A nanobody against an SCP2 domain-containing protein

An arginine on one strand of the target, an SCP2 domain-containing protein from Actinomycetota, was the meeting point for two loops of the starting nanobody (VHH). All structures and binding outcomes described here were computed, and none was measured.

Target sequence: MAVFKDAEEANGYIGRMFENVVAEPDFVNATQGTGLVLRLNYVEPETTILVDFPAQKVSYGDEAASAGNATVDLYMKCDDAHNFWLGKLNFPVAMAKKKIRMEGSTAKALKLLPLTKPLFAAYEQMLSDDGRTDLLAAS

Starting nanobody: EVQLVESGGGLVQPGRSLTLSCAASGRRVRPFIMGWYRQAPGKQRELVAAIRFDGTDYADSVKGRFTISRDNAKNSIYLQMNSLRPEDTALYYCARIFLLDYEPDYWGQGTQVTVSS

Predicted structure:
Amino acid sequence: MAVFKDAEEANGYIGRMFENVVAEPDFVNATQGTGLVLRLNYVEPETTILVDFPAQKVSYGDEAASAGNATVDLYMKCDDAHNFWLGKLNFPVAMAKKKIRMEGSTAKALKLLPLTKPLFAAYEQMLSDDGRTDLLAAS
Amino acid sequence: EVQLVESGGGLVQPGRSLTLSCAASGRRVRPFIMGWYRQAPGKQRELVAAIRFDGTDYADSVKGRFTISRDNAKNSIYLQMNSLRPEDTALYYCARIFLLDYEPDYWGQGTQVTVSS
Repeated sequence: MAVFKDAEEANGYIGRMFENVVAEPDFVNATQGTGLVLRLNYVEPETTILVDFPAQKVSYGDEAASAGNATVDLYMKCDDAHNFWLGKLNFPVAMAKKKIRMEGSTAKALKLLPLTKPLFAAYEQMLSDDGRTDLLAAS
Repeated sequence: EVQLVESGGGLVQPGRSLTLSCAASGRRVRPFIMGWYRQAPGKQRELVAAIRFDGTDYADSVKGRFTISRDNAKNSIYLQMNSLRPEDTALYYCARIFLLDYEPDYWGQGTQVTVSS
């Protein structure tokens, strides 16, 4: 069973996680000067989420897909993306298993590393605050 | 919904050339890898060529003879097939691919290429 039924639901959780953090002082400090613009390309369901850390802005759909300023593109199925933001996927292992495709600058991609633990925590907290224990369910 | 429609197949003599076209209907194909696969009689379907944002891939058997290209304005991809051989005889399919496992999520109906004297 797919985790998200449509693009609106995927945006409403994964996208909202980023909306909640892009202006937070700790995230601004961590991303300051990096130039990181992260584009998340998802299927099943299809959606695109662009996280522009310098601009503190999240955009979606065709606007996100057509943006010319992305520095890192990540490609995942939505179920894998959900598990990734819950901290359940090891990035190098998922790359080796071809669950993730990445394009862009290696140097800029490395700037994602210090962000992962706080983002995992933000995602889990948001789901908990929404009462979505069904999406938090683990093995 | 995505639909992929191939054209340009036919009967040709060895050593001649053909250009295959694939038109994608629906949304942009930019975030996807596009590919040409072929299936010869009695054989499994195999990747012939793929085009990504950052490069192209070719099967060893066609490298140097076939060229994949993309026209994003027309939502189309092409396969230029030069120096055709009888072993290139196959049904050729356009496909859309998302990940580097090269497992397509949409296929065209196929176009027949027959190379014989």

Residues are numbered sequentially along each chain, not by an antibody scheme. That arginine, Arg101, hydrogen-bonded to the backbone of binder Pro31 in CDR1 and Phe98 in CDR3, while binder Ile33 and Leu100 rested against it. Nearby, the target's strands presented Asn41, Val43 and Tyr75, with charged residues such as Arg39, Glu46 and Glu103 around them. Each mutant was made from the best design so far, the incumbent, and compared with it.

Mutant 1. The predicted effect of R28L, in CDR1, was stronger binding. The arginine had only grazed target Ser66, and the leucine found no lasting partner. However, binder Arg30 gained packing and a salt bridge with target Asp73, plus a hydrogen bond to Tyr75, so the benefit may have come indirectly, from how the loop settled. R28L was carried forward.

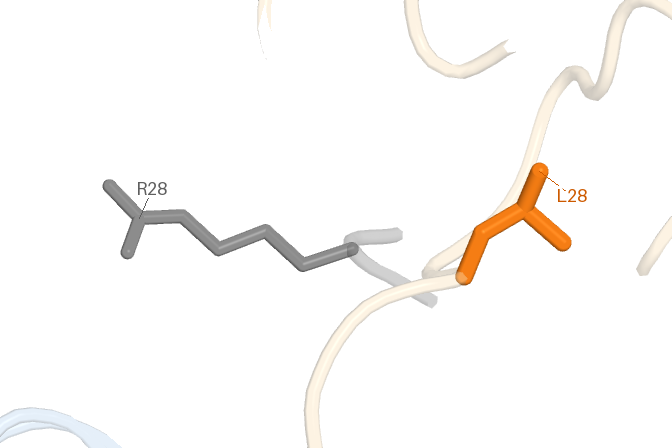
R28L, with the old binder laid onto the new pose, the old side chain gray and the new one orange; target residues, blue in close-ups, are too distant to be drawn here. Dashes in these pictures mark polar contacts in a single prediction; the discussion ignores those that don't recur across predictions.

Mutant 2. In this binder, L100D was predicted to reduce binding. Both side chains at this CDR3 position lay against target Arg101, but the aspartate made no salt bridge with it. In CDR1, binder Arg27 gained contact with target Glu46 and Pro31 a backbone hydrogen bond to target Tyr75, while Arg30 lost contacts with target Asp73, Tyr75 and Glu103. An opposite charge was apparently a poor substitute for nonpolar packing.

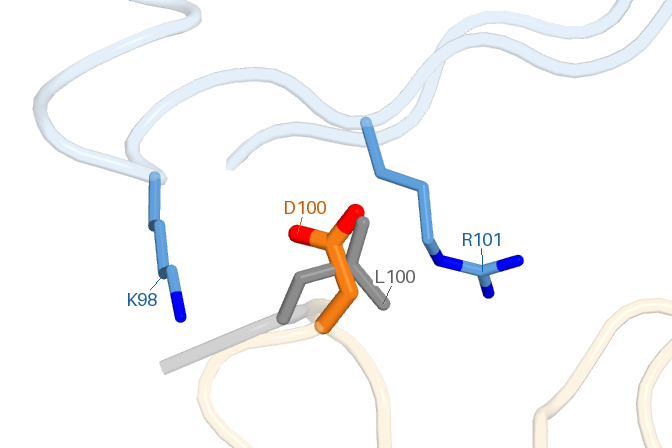
L100D with target Lys98 and Arg101.

Mutant 3. I33D was expected to impair binding severely. The CDR1 isoleucine had leaned on target Arg101, and the mutant could not be placed reliably on the target. An arginine has an aliphatic stem and a flat face that suit a hydrophobic neighbour, whereas a carboxylate there may have paid heavily to shed its water.

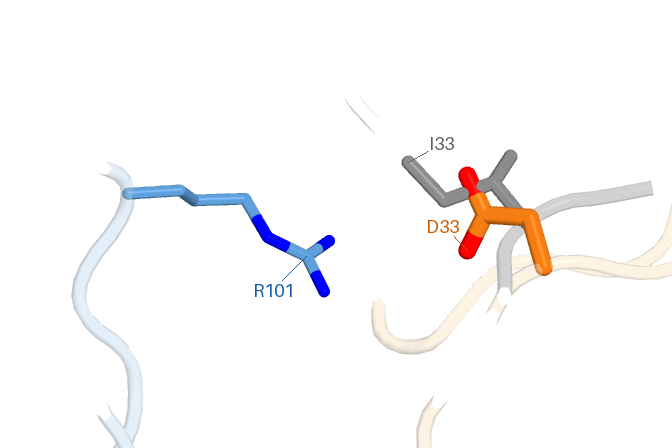
I33D beside target Arg101.

Mutant 4. Against the target, the L100T mutant was predicted to perform far worse than the incumbent. Leucine had covered part of target Arg101, and with threonine no convincing complex emerged. Taken with the aspartate result, this suggested that the position needed leucine's reach and nonpolar surface.

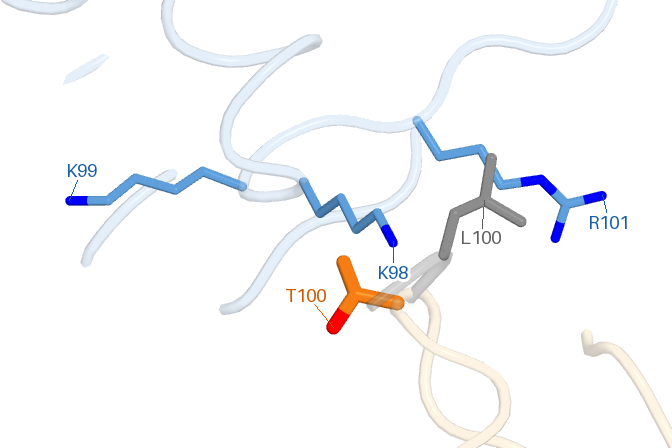
L100T with target Lys98, Lys99 and Arg101.

Mutant 5. The computed effect of R30S was weaker binding. Although close to the like-charged target Arg39, this CDR1 arginine had formed salt bridges with target Asp73 and Glu103 and had both touched and hydrogen-bonded to Tyr75. Serine held no stable contact, and any relief from repulsion apparently did not repay those losses.

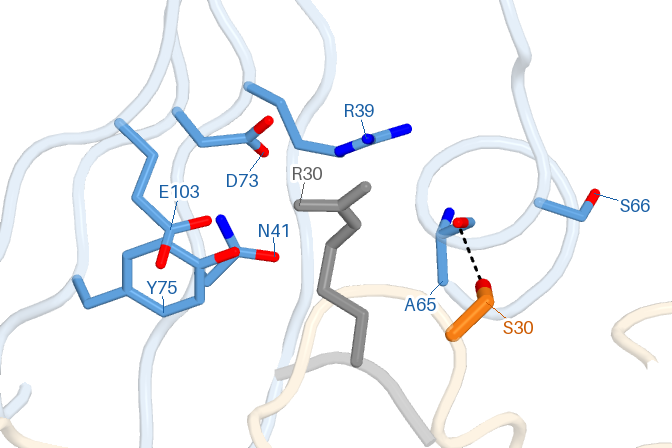
R30S among target Arg39, Asp73, Tyr75, Glu103 and their neighbours.

Mutant 6. F98L reduced the computed binding. The CDR3 phenylalanine had lain across target Tyr42, Val43, Tyr75 and Met76. Leucine lost Tyr42 but kept the others and the backbone hydrogen bond to target Arg101. Binder Leu99 picked up target Ile100, while binder Arg30 lost its hold on target Asp73 and its hydrogen bond to Tyr75. The smaller side chain probably covered the strands less well than a flat ring.

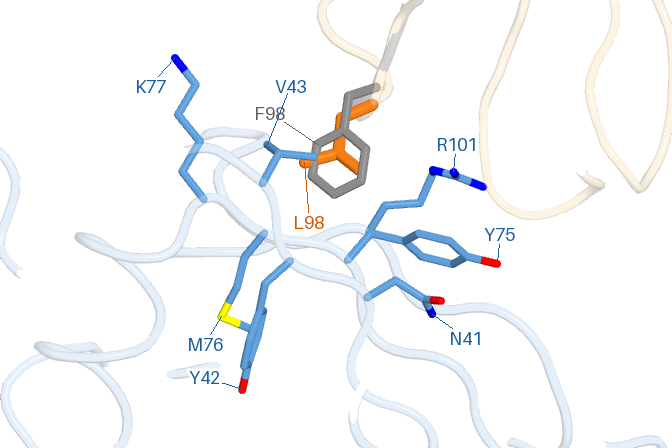
F98L against target Tyr42, Val43, Tyr75, Met76 and Arg101.

Mutant 7. F98M was predicted to impair binding greatly. With methionine replacing the ring on that same patch, the binder had no dependable placement. Both replacements tried here were hydrophobic, so I inferred that the shape and rigidity of the aromatic ring mattered as well as its greasiness.

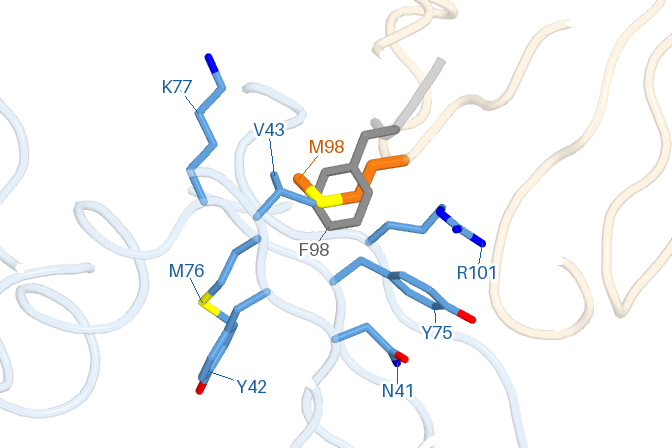
F98M with target Tyr42, Val43, Tyr75, Met76 and nearby residues.

Mutant 8. The D54A mutant was predicted to perform far worse than the incumbent. This CDR2 aspartate had sat near target Glu103, so removing its charge might have been expected to ease a repulsion, yet no trustworthy complex resulted. The contacts did not explain this, though the aspartate may have supported the loop's shape.

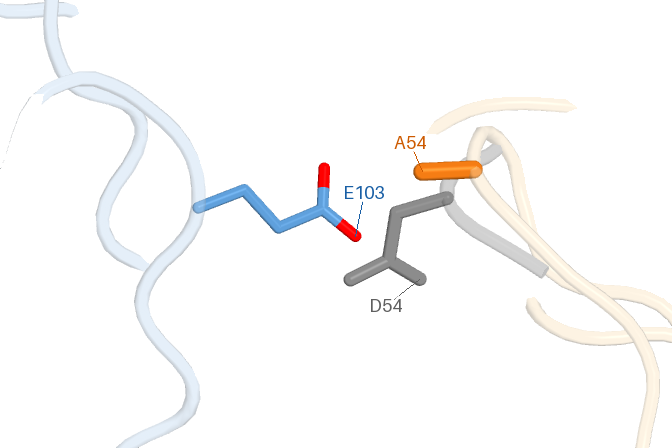
D54A, with the mutant laid onto the earlier design's pose, beside target Glu103.

Mutant 9. The predicted effect of R30N was much weaker binding. Like serine, asparagine made no persistent contact, giving up the salt bridges to target Asp73 and Glu103 and the hydrogen bond to Tyr75. Both side chains were probably too short to reach, but the contacts did not show why asparagine cost more.

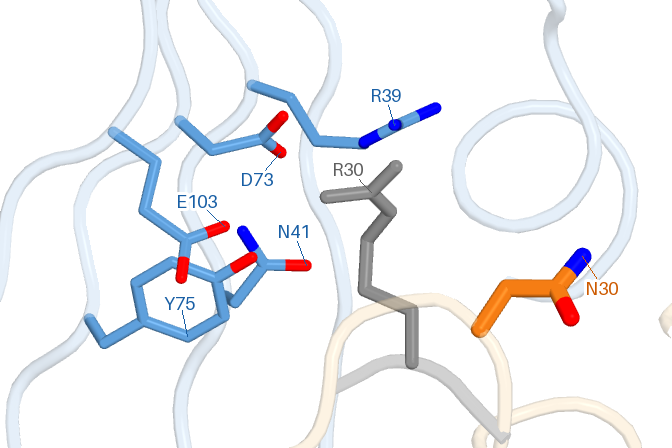
R30N with target Arg39, Asn41, Asp73, Tyr75 and Glu103.

Mutant 10. In this binder, F53N was predicted to boost binding. The CDR2 phenylalanine had pressed against target Glu103, and asparagine hydrogen-bonded to it instead, plausibly a better match for a carboxylate. Binder Arg30 also shifted, gaining a hydrogen bond to the backbone of target Ala65 and losing its Asp73 packing, Tyr75 hydrogen bond and Glu103 salt bridge. F53N joined R28L in the incumbent.

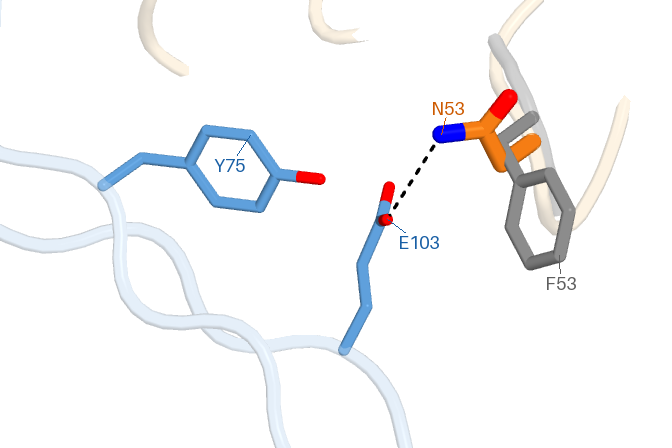
F53N beside target Tyr75 and Glu103.

Mutant 11. R30Q made little difference to the modelled binding. By now the arginine was bonded to the backbone of target Ala65 and still close to target Arg39. Glutamine merely brushed Arg39, Asn41, Ala65 and Tyr75, and binder Asn53 lost its hydrogen bond to target Glu103. Reduced repulsion may have balanced the lost bonds. The incumbent kept Arg30.

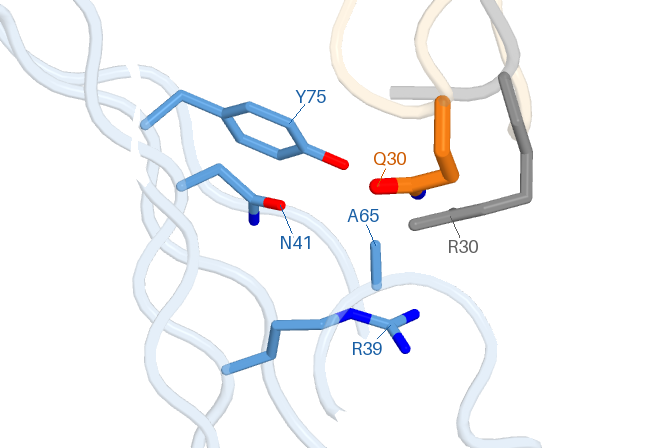
R30Q among target Arg39, Asn41, Ala65 and Tyr75.

Mutant 12. Against the target, the V29I mutant was predicted to perform better than the incumbent. Neither side chain at this CDR1 position engaged the target consistently, but the adjacent Leu28 now settled against Asp62 on a target helix. The extra methylene may have adjusted the loop's internal packing. V29I was carried forward with R28L and F53N.

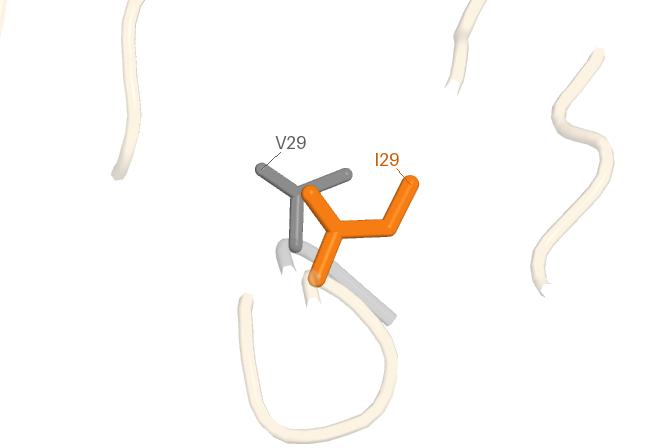
V29I, with no target residue near enough to be drawn.

Mutant 13. The modelled effect of R30L was far weaker binding. Leucine removed the charge near target Arg39, but its side chain could not hydrogen-bond to the Ala65 backbone, and no reliable binding mode was found. Across the replacements at this position, length and polarity together seemed to matter, although they were tested in different incumbents.

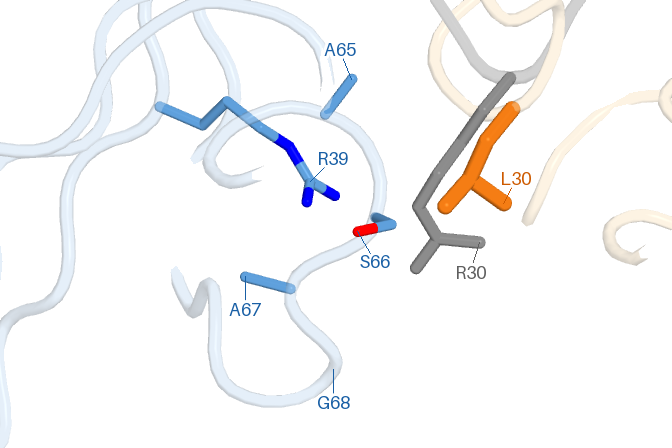
R30L with target Arg39, Ala65, Ser66, Ala67 and Gly68.

Mutant 14. P31D sharply reduced the modelled binding. Aspartate kept the backbone hydrogen bond to target Arg101 but lost proline's packing against target Asn41. Elsewhere in CDR1, Leu28 left target Asp62, while Arg27 gained a hydrogen bond to target Thr48 and Arg30 a contact with target Ser66. The proline ring may have both supplied a packing surface and braced the loop.

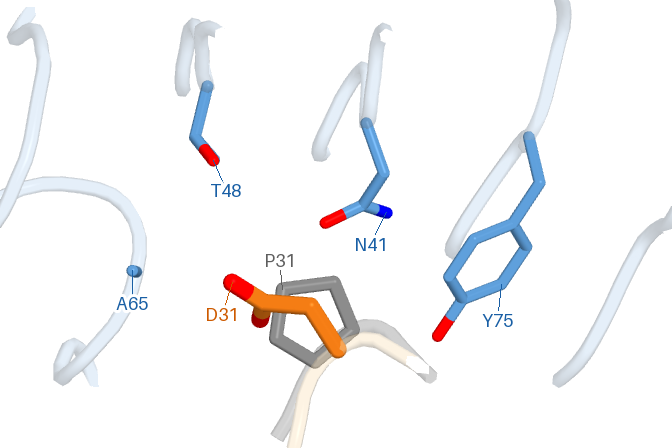
P31D with target Asn41, Thr48, Ala65 and Tyr75.

Mutant 15. R52G was expected to impair binding severely. This CDR2 arginine had made only glancing contact with target Glu103, yet the mutant could not be positioned with any certainty. So slight a contact did not account for the loss. Glycine may have loosened the loop, or the positive charge may have offset the acidic groups nearby.

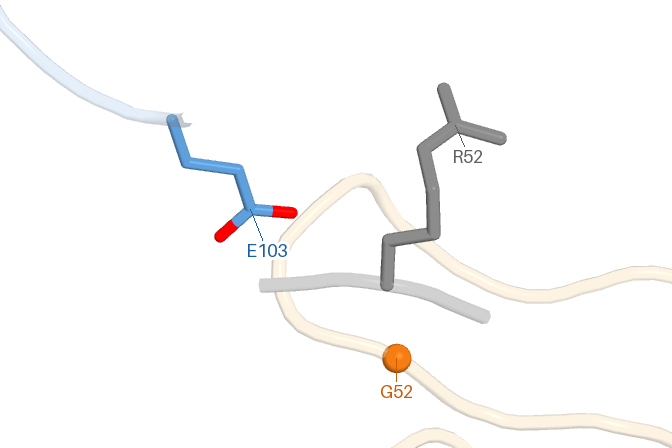
R52G beside target Glu103.

Mutant 16. The F32K mutant was predicted to perform far worse than the incumbent. The CDR1 phenylalanine had rested on target Val43, and lysine yielded no credible complex. A flexible, charged side chain was presumably a poor cover for that nonpolar spot.

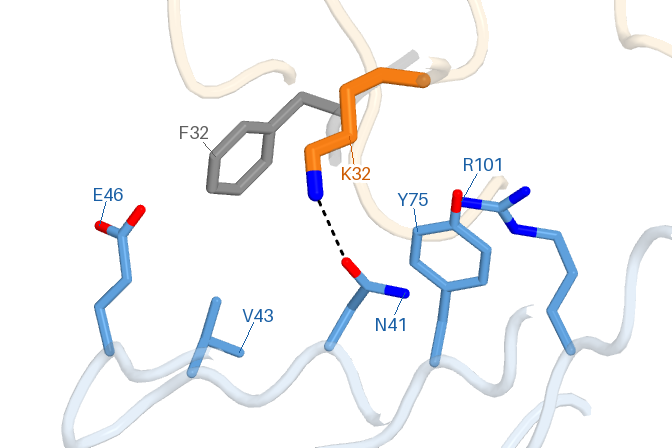
F32K with target Asn41, Val43, Glu46, Tyr75 and Arg101.

The best design overall was mutant 12, carrying R28L, V29I and F53N. It was predicted to bind far better than the start, and its interface was modelled with confidence.

Final nanobody: EVQLVESGGGLVQPGRSLTLSCAASGRLIRPFIMGWYRQAPGKQRELVAAIRNDGTDYADSVKGRFTISRDNAKNSIYLQMNSLRPEDTALYYCARIFLLDYEPDYWGQGTQVTVSS

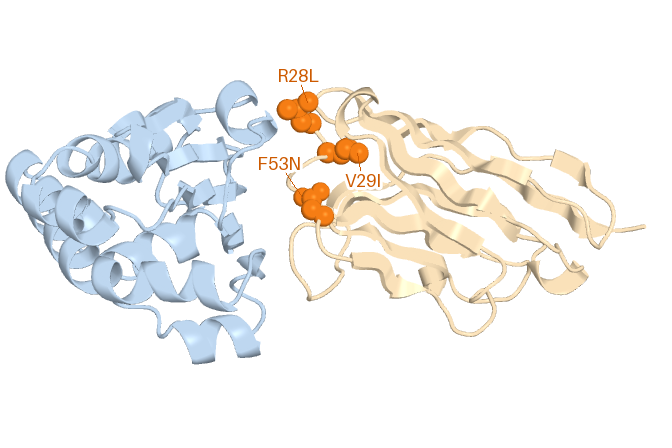
The whole final complex, with the target pale blue, the binder pale orange and the side chains that differ from the start as orange spheres.

The predictions favoured a nonpolar centre laid over the target's strands. That meant aromatic rings at binder Phe98, across target Asn41, Tyr42, Val43, Tyr75 and Met76, and at binder Phe32, on Val43. Target Arg101 was best served by the aliphatic side chains of binder Ile33 and Leu100, with backbone hydrogen bonds from Pro31 and Phe98. Binder Arg27 and Arg96 formed salt bridges with target Glu46, binder Leu99 lay on target Tyr75 and Lys99, and binder Asp101 on target Lys98, but no mutation tested these positions.

Around that centre, the predictions favoured leucine at binder position 28, isoleucine at 29, a long polar side chain such as arginine or glutamine at 30, and asparagine over phenylalanine at 53, although its hydrogen bond to target Glu103 did not persist in the final model. They disfavoured charged or small polar residues in the centre, non-aromatic substitutes for Phe98, and short or purely hydrophobic side chains at 30. They also argued against stripping back binder Arg52 or Asp54, however marginal or unfavourable their contacts looked.